Researcher: The target is stage III sporulation protein D, a bacterial protein, and the binder is an antibody Fv.

Target sequence: MKGDPVQRAVLLGEYIVQHGATVRAAAAAFGCSKSTVHKDVSWRLRGISPTLFRQVQAILARNKAERHLRGGAATREKYSRLHHTAHPAH

Starting design: VH: EVQLQQSGPGLVKPSQTLSLTCAISGDSISSNSVLWNWIRQSPSRGLEWLGRTFYARKWYNDYAVSVKSRITINPDTSKNQFSLQLNSVTPEDTAVYYCARLKVLSDDSPHTGVLGVWGQGTMVTVSS VL: QAVVTQPASVSGSPGQSITISCTGTSSDVRDFDYVSWYQQHPGKAPKLIIYEDSKRPSGISYRFSGSKSGNTASLTISGLQAEDEANYYCSSFADFFSFGGGTKVTVL

Predicted starting complex, target first:
Amino acid sequence: MKGDPVQRAVLLGEYIVQHGATVRAAAAAFGCSKSTVHKDVSWRLRGISPTLFRQVQAILARNKAERHLRGGAATREKYSRLHHTAHPAH
Amino acid sequence: EVQLQQSGPGLVKPSQTLSLTCAISGDSISSNSVLWNWIRQSPSRGLEWLGRTFYARKWYNDYAVSVKSRITINPDTSKNQFSLQLNSVTPEDTAVYYCARLKVLSDDSPHTGVLGVWGQGTMVTVSS
Amino acid sequence: QAVVTQPASVSGSPGQSITISCTGTSSDVRDFDYVSWYQQHPGKAPKLIIYEDSKRPSGISYRFSGSKSGNTASLTISGLQAEDEANYYCSSFADFFSFGGGTKVTVL
């Protein structure tokens, strides 16, 4: 898991998008600190993959809003749009 | 020493596809913490990042919004090269095109990528 | 989107010091972080001369120094020499690599 900050940041970002995960949940899943996850997806990932970074930030913003507003419909709508956005073909 | 050698035609007709190749020596295209970029430069637009490809367990791409619908960047691991294809070109695509290696620095600098190695540049003119 | 701005030109006499400014336009502090500077002579590719605001790659003269305060980064060239006549670009670590418009340095 360790040794390549590019790979770690990308894998953490994908996990968050795929599962709608919180920073805490991603940290638990990868066996690293919440601080590491936050640094990887909020700072490092921005310079690596702006596309994935924006998807992750949308998920994290939705999670914060859902905790505050309990707006399942708004969260579902945003999450649905993110899931229908395909990564460009290789 | 890492070096990037570009190749490809310098004249492309409007509506056709611009196609360039960047050959890598002194490094592997699959190297950890490295992103492989295409950047162009014109008098009217200055330096403009177009997109990148990189390896992190699988291949990823990211493209500038301005060209996203027309651009493809492909790695070729057997040749240690990566390519640029830009479809449906117009005279506005006339520029010097550069490939460049972005090294993402270690954990002690989590926000920093440096474009430390550049290809020699390819002048591409889009004209009838 | 333009994240950073630079003056179009700066000039100085041999032996003097000049400073080129690079100002971030975004309200998000992450959009103006870890500034890099590139030197470009006519017909040549850009060359990295400063990264992480103030660090010099191996082989870059100590006459080049970088600093940053708030939303403004500065490149200072001391002991100005004829070969320093070139275009200079700043960039910030943003969503995409965002380059300034460039500053032409003229040695009088």

Where does the antibody sit?

Modeller: On a mostly helical surface, running from the N-terminus to Glu14 and from Lys39 to Arg54. Every structure and binding change here is a computed prediction, with no measurement behind it. H: and L: mark the heavy and light chains, each numbered sequentially, and unprefixed residues belong to the target. Each variant is compared with the template, the best design so far.

Researcher: What happens with L:Arg30Lys and L:Phe96Glu?

Modeller: The variant ranks lower. In CDR-L1, L:Arg30 lies against Trp43, though close to the like charge of Arg46. Lysine loses the tryptophan contact and only grazes Arg46, while H:Pro110 picks up Trp43. Neither residue at L:96 in CDR-L3 makes steady contact. Arginine's flat end may suit the aromatic ring better, but either mutation could be responsible.

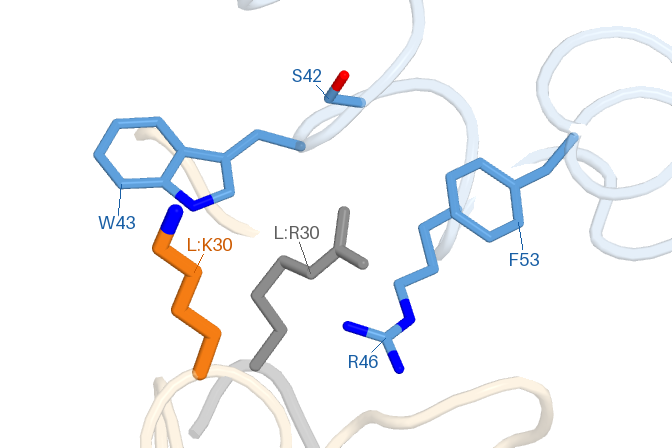
L:Arg30Lys near Trp43 and Arg46, with the old side chain gray, the new one orange and target residues blue. Throughout, dashed lines are the polar contacts of just the one model drawn; some don't hold up in repeat predictions, and the text doesn't count them.

Researcher: And H:Leu35Val with H:Arg57Trp?

Modeller: That pair ranks far lower and yields no reliable pose. In the template, H:Leu35 of CDR-H1 touches Ile48, and H:Arg57 of CDR-H2 rests on Gln7 and Leu11. Valine may be too short, or tryptophan too bulky, but there are no trustworthy new contacts to check.

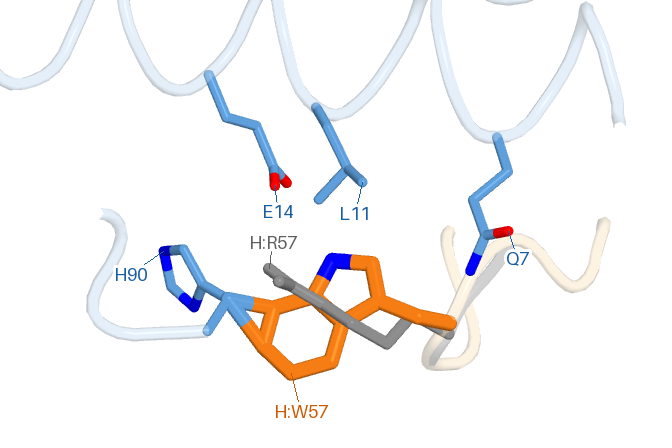
H:Arg57Trp with Gln7, Leu11 and Glu14.

Researcher: How does H:Ser33His fare with L:Asp95Gln?

Modeller: Together they are expected to hurt. H:Ser33 in CDR-H1 hydrogen-bonds to Asp4, whereas histidine bonds to the Gly3 backbone and leans on Pro5. In CDR-L3, neutral glutamine gives up the salt bridge from L:Asp95 to Arg46 and finds no lasting replacement. Either loss could matter.

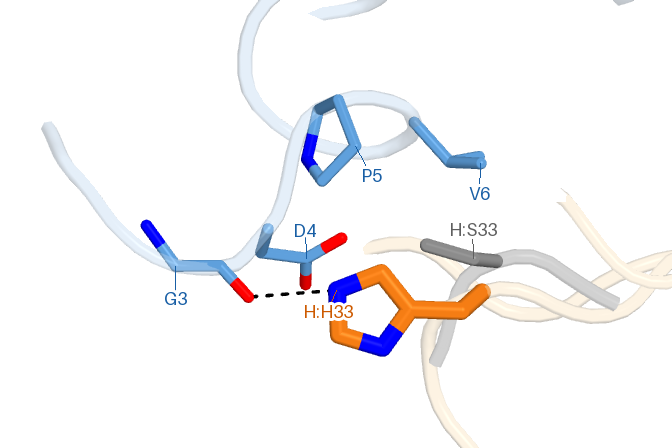
H:Ser33His beside Gly3, Asp4, Pro5 and Val6.

Researcher: What about H:Tyr60Asp and L:Asp31Thr?

Modeller: This ranks lower, with a pose too uncertain to interpret. H:Tyr60 in CDR-H2 covers Val10 and Glu14 and hydrogen-bonds to the latter, so aspartate would replace a ring with a charge likely to repel Glu14. Threonine also cannot keep the salt bridge between L:Asp31 in CDR-L1 and Arg46.

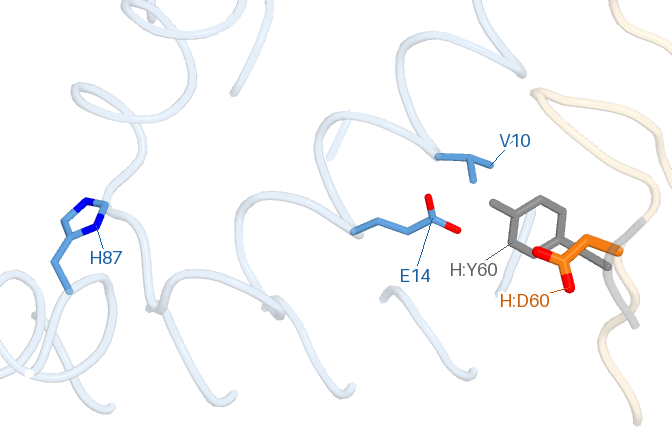
H:Tyr60Asp with Val10 and Glu14.

Researcher: Suppose we combine H:Asn32Thr and H:His111Leu.

Modeller: The ranking hardly moves, and the template stays. Threonine in CDR-H1 touches Asp4 as asparagine does. In CDR-H3, leucine trades histidine's contact with Trp43 for Arg44, Gly47 and Ile48. H:Pro110 gains Trp43 and H:Asp107 gains Pro5, but H:Leu35 loses Ile48, so the packing seems simply redistributed.

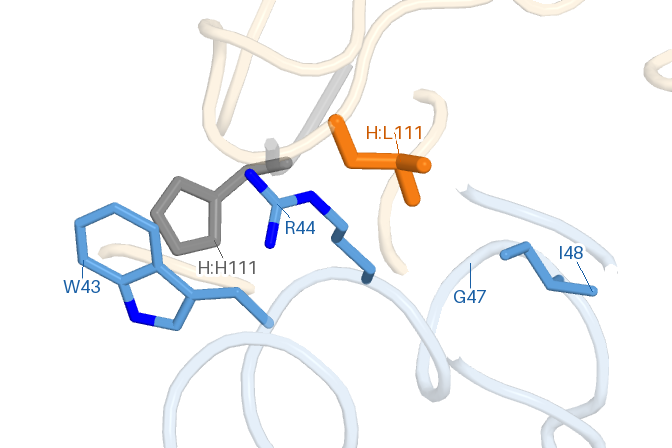
H:His111Leu among Trp43, Arg44, Gly47 and Ile48.

Researcher: And H:Ser33Tyr with H:Trp59Gln?

Modeller: It ranks lower. Tyrosine exchanges serine's hydrogen bond to Asp4 for one to the Gly3 backbone, and lies against Asp4 and Pro5. Neither residue at H:59 in CDR-H2 steadily contacts the target, though tryptophan may support the loop. Despite added packing at Thr51 and Arg46, H:Asp107 loses its salt bridge to Arg44, which may contribute.

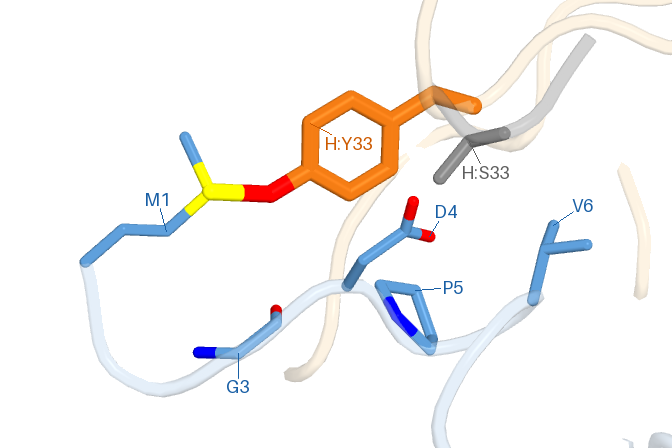
H:Ser33Tyr with Gly3, Asp4, Pro5 and Val6.

Researcher: What do L:Asp31Glu and L:Ala94Gly do?

Modeller: They are expected to make little difference. Glutamate keeps the charge but loses the salt bridge to Arg46. At L:94 in CDR-L3, alanine brushes Arg46, and glycine brushes Gly47 too. L:Arg30 is no longer close to Arg46, so reduced repulsion may offset the lost bridge.

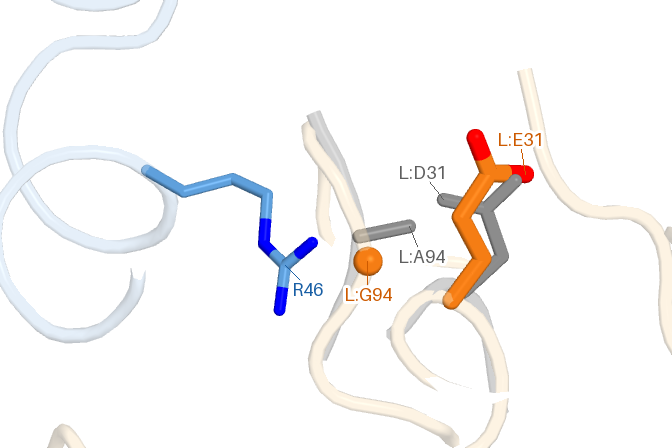
L:Ala94Gly and L:Asp31Glu around Arg46.

Researcher: How about H:Ser33Asn with L:Asp31Tyr?

Modeller: This variant ranks higher and becomes the template. In place of serine's bond to Asp4, asparagine hydrogen-bonds to the backbone of Gly3 and Val6 and nestles against Asp4, Pro5 and Val6. Its compact amide can both donate and accept hydrogen bonds, which may explain why it makes the Val6 bond that histidine and tyrosine miss. L:Tyr31 swaps the Arg46 salt bridge for packing against Trp43 and Arg46. This comparison cannot divide the credit.

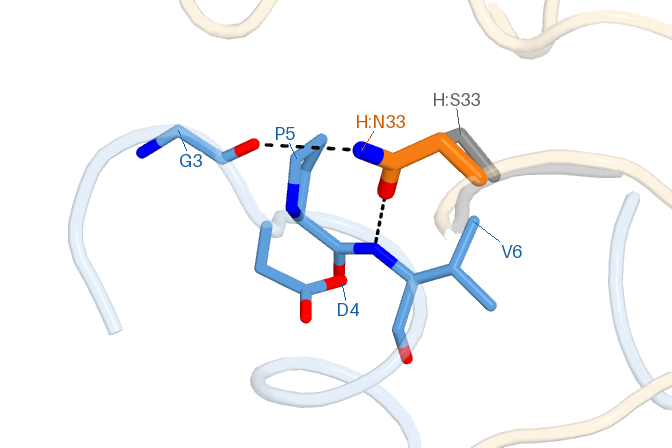
H:Ser33Asn alongside Gly3, Asp4, Pro5 and Val6.

Researcher: What does H:Arg52Tyr do on its own?

Modeller: It is expected to hurt badly, and no dependable pose emerges. H:Arg52 in CDR-H2 hydrogen-bonds to the backbone of Gly47 and Ile48. Arginine is well suited to donating to neighbouring carbonyls, an arrangement that a rigid ring with one hydroxyl probably cannot copy.

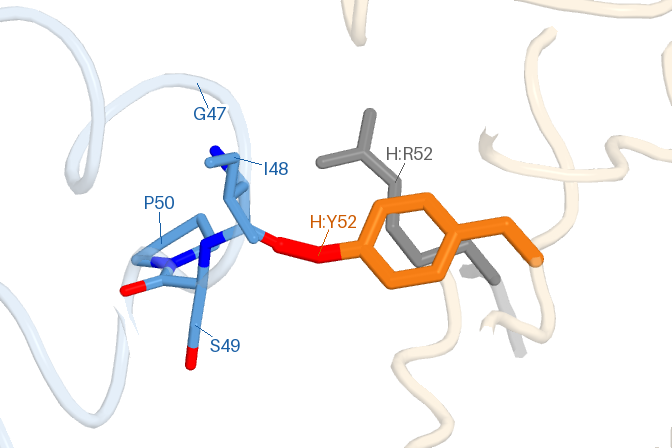
H:Arg52Tyr with Gly47, Ile48, Ser49 and Pro50.

Researcher: And H:Asn32Phe plus L:Phe93Ile?

Modeller: They rank lower. H:Phe32 touches Asp4 as asparagine does, and neither residue at L:93 in CDR-L3 holds a steady contact on this template. L:Ala94 gains a backbone hydrogen bond with Arg46, while H:Pro110 loses Lys39. These shifts offer no clear explanation.

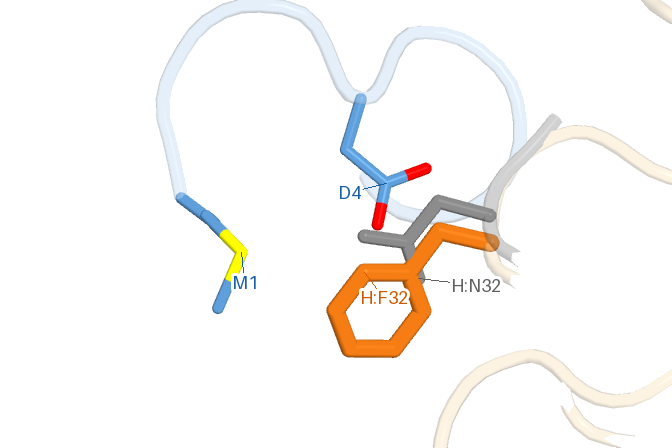
H:Asn32Phe near Met1 and Asp4.

Researcher: Within CDR-H3, what about H:Val104Asp and H:Asp108Trp?

Modeller: The variant ranks much lower, and its placement is unreliable. H:Val104 makes a hydrophobic contact with Val6, where burying a carboxylate would probably be costly. H:Asp108 only skims Lys39, though a large tryptophan there could disturb the loop.

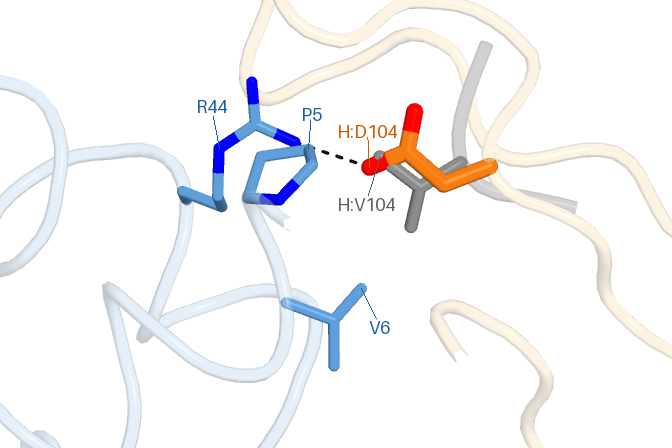
H:Val104Asp with Pro5, Val6 and Arg44.

Researcher: How does H:Asp107Tyr compare?

Modeller: It is expected to hurt. This CDR-H3 aspartate forms salt bridges with Arg8 and Arg44. Tyrosine lies against Gly3, Pro5 and Arg8, hydrogen-bonds to Arg8 and has a backbone hydrogen bond with Arg44, while H:Pro110 loses Lys39. The new contacts apparently cannot replace a negative charge between arginines.

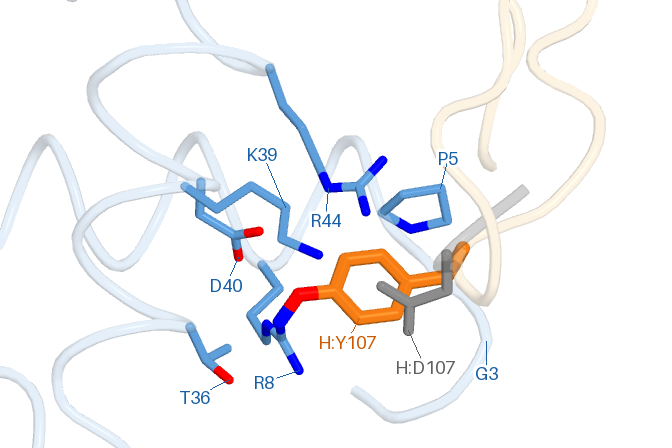
H:Asp107Tyr with Gly3, Pro5, Arg8 and Arg44.

Researcher: And H:Arg52Lys with H:Ser106Asp?

Modeller: That ranks far lower. Lysine keeps the hydrogen bonds to the Gly47 and Ile48 backbone and adds packing against Ile48. In CDR-H3, H:Ser106 lightly touches Pro5 and Arg44, whereas aspartate presses against Pro5. H:Asn33 also loses Asp4. The contacts hardly account for so large a drop. Arginine's shape may matter, or a charge beside Pro5 may be costly.

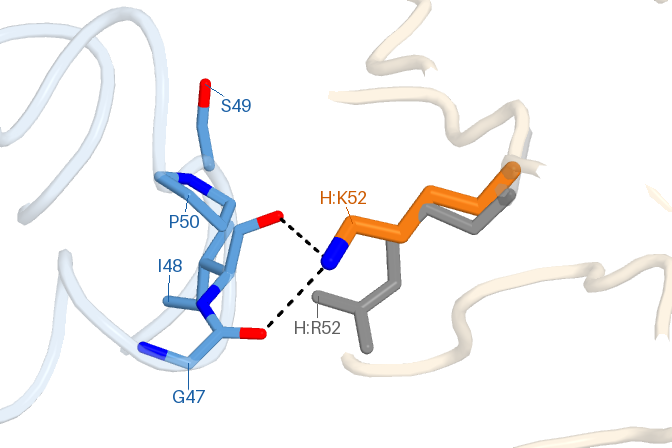
H:Arg52Lys next to Gly47 and Ile48.

Researcher: What about H:Asp108Tyr alone?

Modeller: It ranks about level, so the template is unchanged. The faint contact with Lys39 disappears, and tyrosine makes no steady one of its own. Since a ring is tolerated here, H:Val104Asp looks the likelier cause of the earlier paired drop, although tryptophan is larger still.

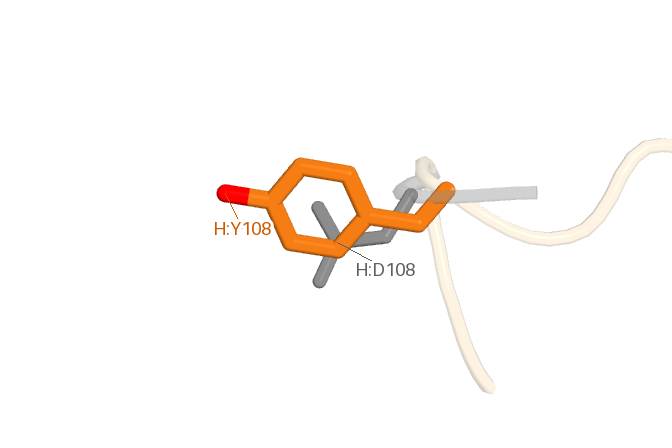
H:Asp108Tyr, with no target residue close enough to draw.

Researcher: And L:Tyr31Leu?

Modeller: No real change is expected, and tyrosine stays. Leucine gives up the ring's packing against Trp43 and Arg46, keeping only a glancing contact with Arg46. That packing therefore seems dispensable, which hints that H:Ser33Asn supplies much of the earlier gain, though it is never tested alone.

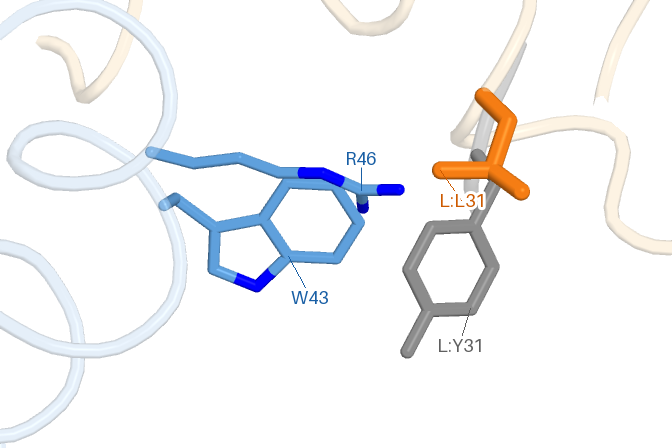
L:Tyr31Leu beside Trp43 and Arg46.

Researcher: What happens with L:Phe93Asp?

Modeller: It ranks far lower. Neither side chain steadily touches the target, and the only new contact is between L:Phe96 and Gly47, so direct contacts don't explain it. The ring may support the surrounding loops, which would also fit the lower rank of the variant containing L:Phe93Ile.

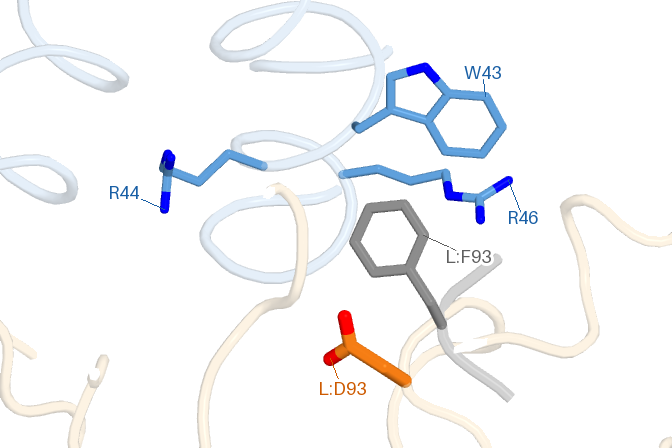
L:Phe93Asp with Trp43, Arg44 and Arg46.

Researcher: And L:Phe96Gly?

Modeller: This is expected to help, and it joins the template. Phenylalanine just brushes Gly47, and glycine lightly touches Arg46, Gly47 and Pro50. The clearer changes are nearby: L:Phe93 now rests on Ile48, and L:Asp95 forms a backbone-to-backbone hydrogen bond with Arg46. Removing the side chain probably gives CDR-L3 the room or flexibility to settle against the target.

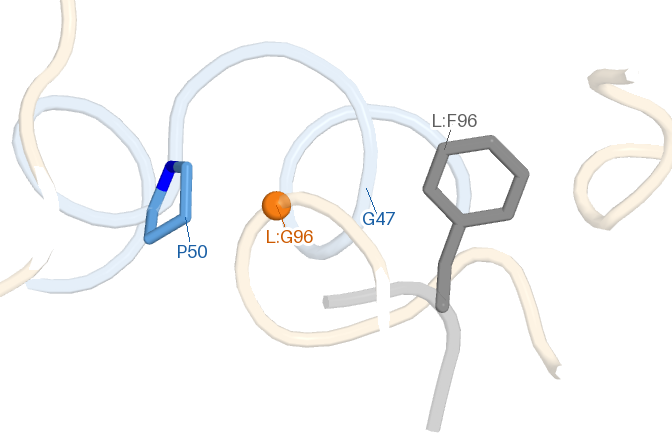
L:Phe96Gly near Gly47 and Pro50, with the old binder laid onto the new pose.

Researcher: What does L:Gly96Met do?

Modeller: It ranks much lower. Methionine gains firmer contact with Pro50, but the L:Phe93 contact with Ile48 and the L:Asp95 backbone bond both vanish, and framework residue H:Asp62 loses its packing against Thr51. A side chain here seems to obstruct the loop's fit, consistent with phenylalanine and the variant containing glutamate also faring less well.

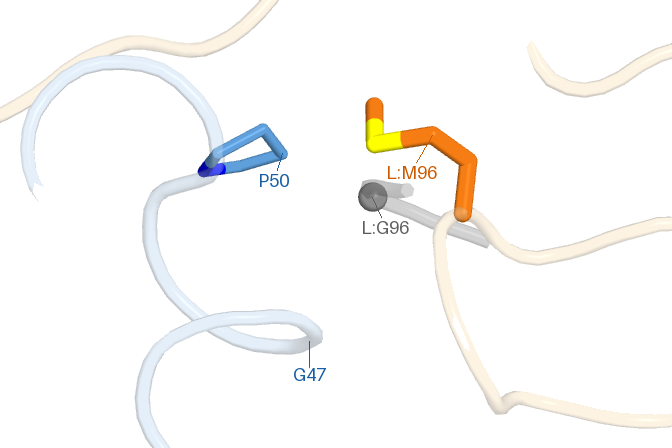
L:Gly96Met with Gly47 and Pro50.

Researcher: Which design is best overall?

Modeller: The one carrying H:Ser33Asn, L:Asp31Tyr and L:Phe96Gly. It ranks far higher than the start, and its interface is predicted with confidence.

Final design: VH: EVQLQQSGPGLVKPSQTLSLTCAISGDSISSNNVLWNWIRQSPSRGLEWLGRTFYARKWYNDYAVSVKSRITINPDTSKNQFSLQLNSVTPEDTAVYYCARLKVLSDDSPHTGVLGVWGQGTMVTVSS VL: QAVVTQPASVSGSPGQSITISCTGTSSDVRYFDYVSWYQQHPGKAPKLIIYEDSKRPSGISYRFSGSKSGNTASLTISGLQAEDEANYYCSSFADGFSFGGGTKVTVL

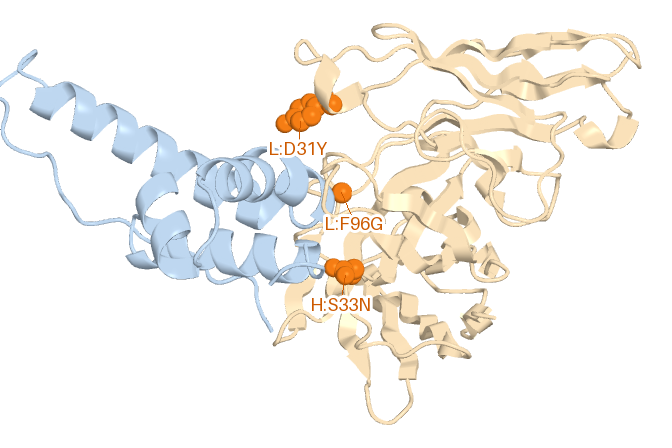
The whole final complex, with the target pale blue, the binder pale orange and side chains that differ from the start as orange spheres.

Researcher: So what does this target want from a binder?

Modeller: The predictions favor polar groups matched to its backbone and arginines: arginine at H:52 for the Gly47 and Ile48 backbone, aspartate at H:107 for Arg8 and Arg44, and probably asparagine at H:33 for Gly3 and Val6. In CDR-L3 they favor phenylalanine at L:93 and glycine at L:96, which appears to let the loop meet Arg46 through Ile48.

The modelled interface also has H:Leu35, H:Phe54 and H:Val104 covering a hydrophobic patch of Val6, Val10 and Ile48. H:Lys58 and H:Tyr60 engage Glu14, and H:Asp62 bonds to Ser49 and Thr51. These are sensible to keep, though none is tested singly. L:31 and H:108 look more tolerant.

The predictions argue against replacing H:Arg52, trading the charge at H:107 for a ring, putting an acid at L:93 or adding bulk at L:96. With less certainty, they also discourage acids facing Val6 or Glu14.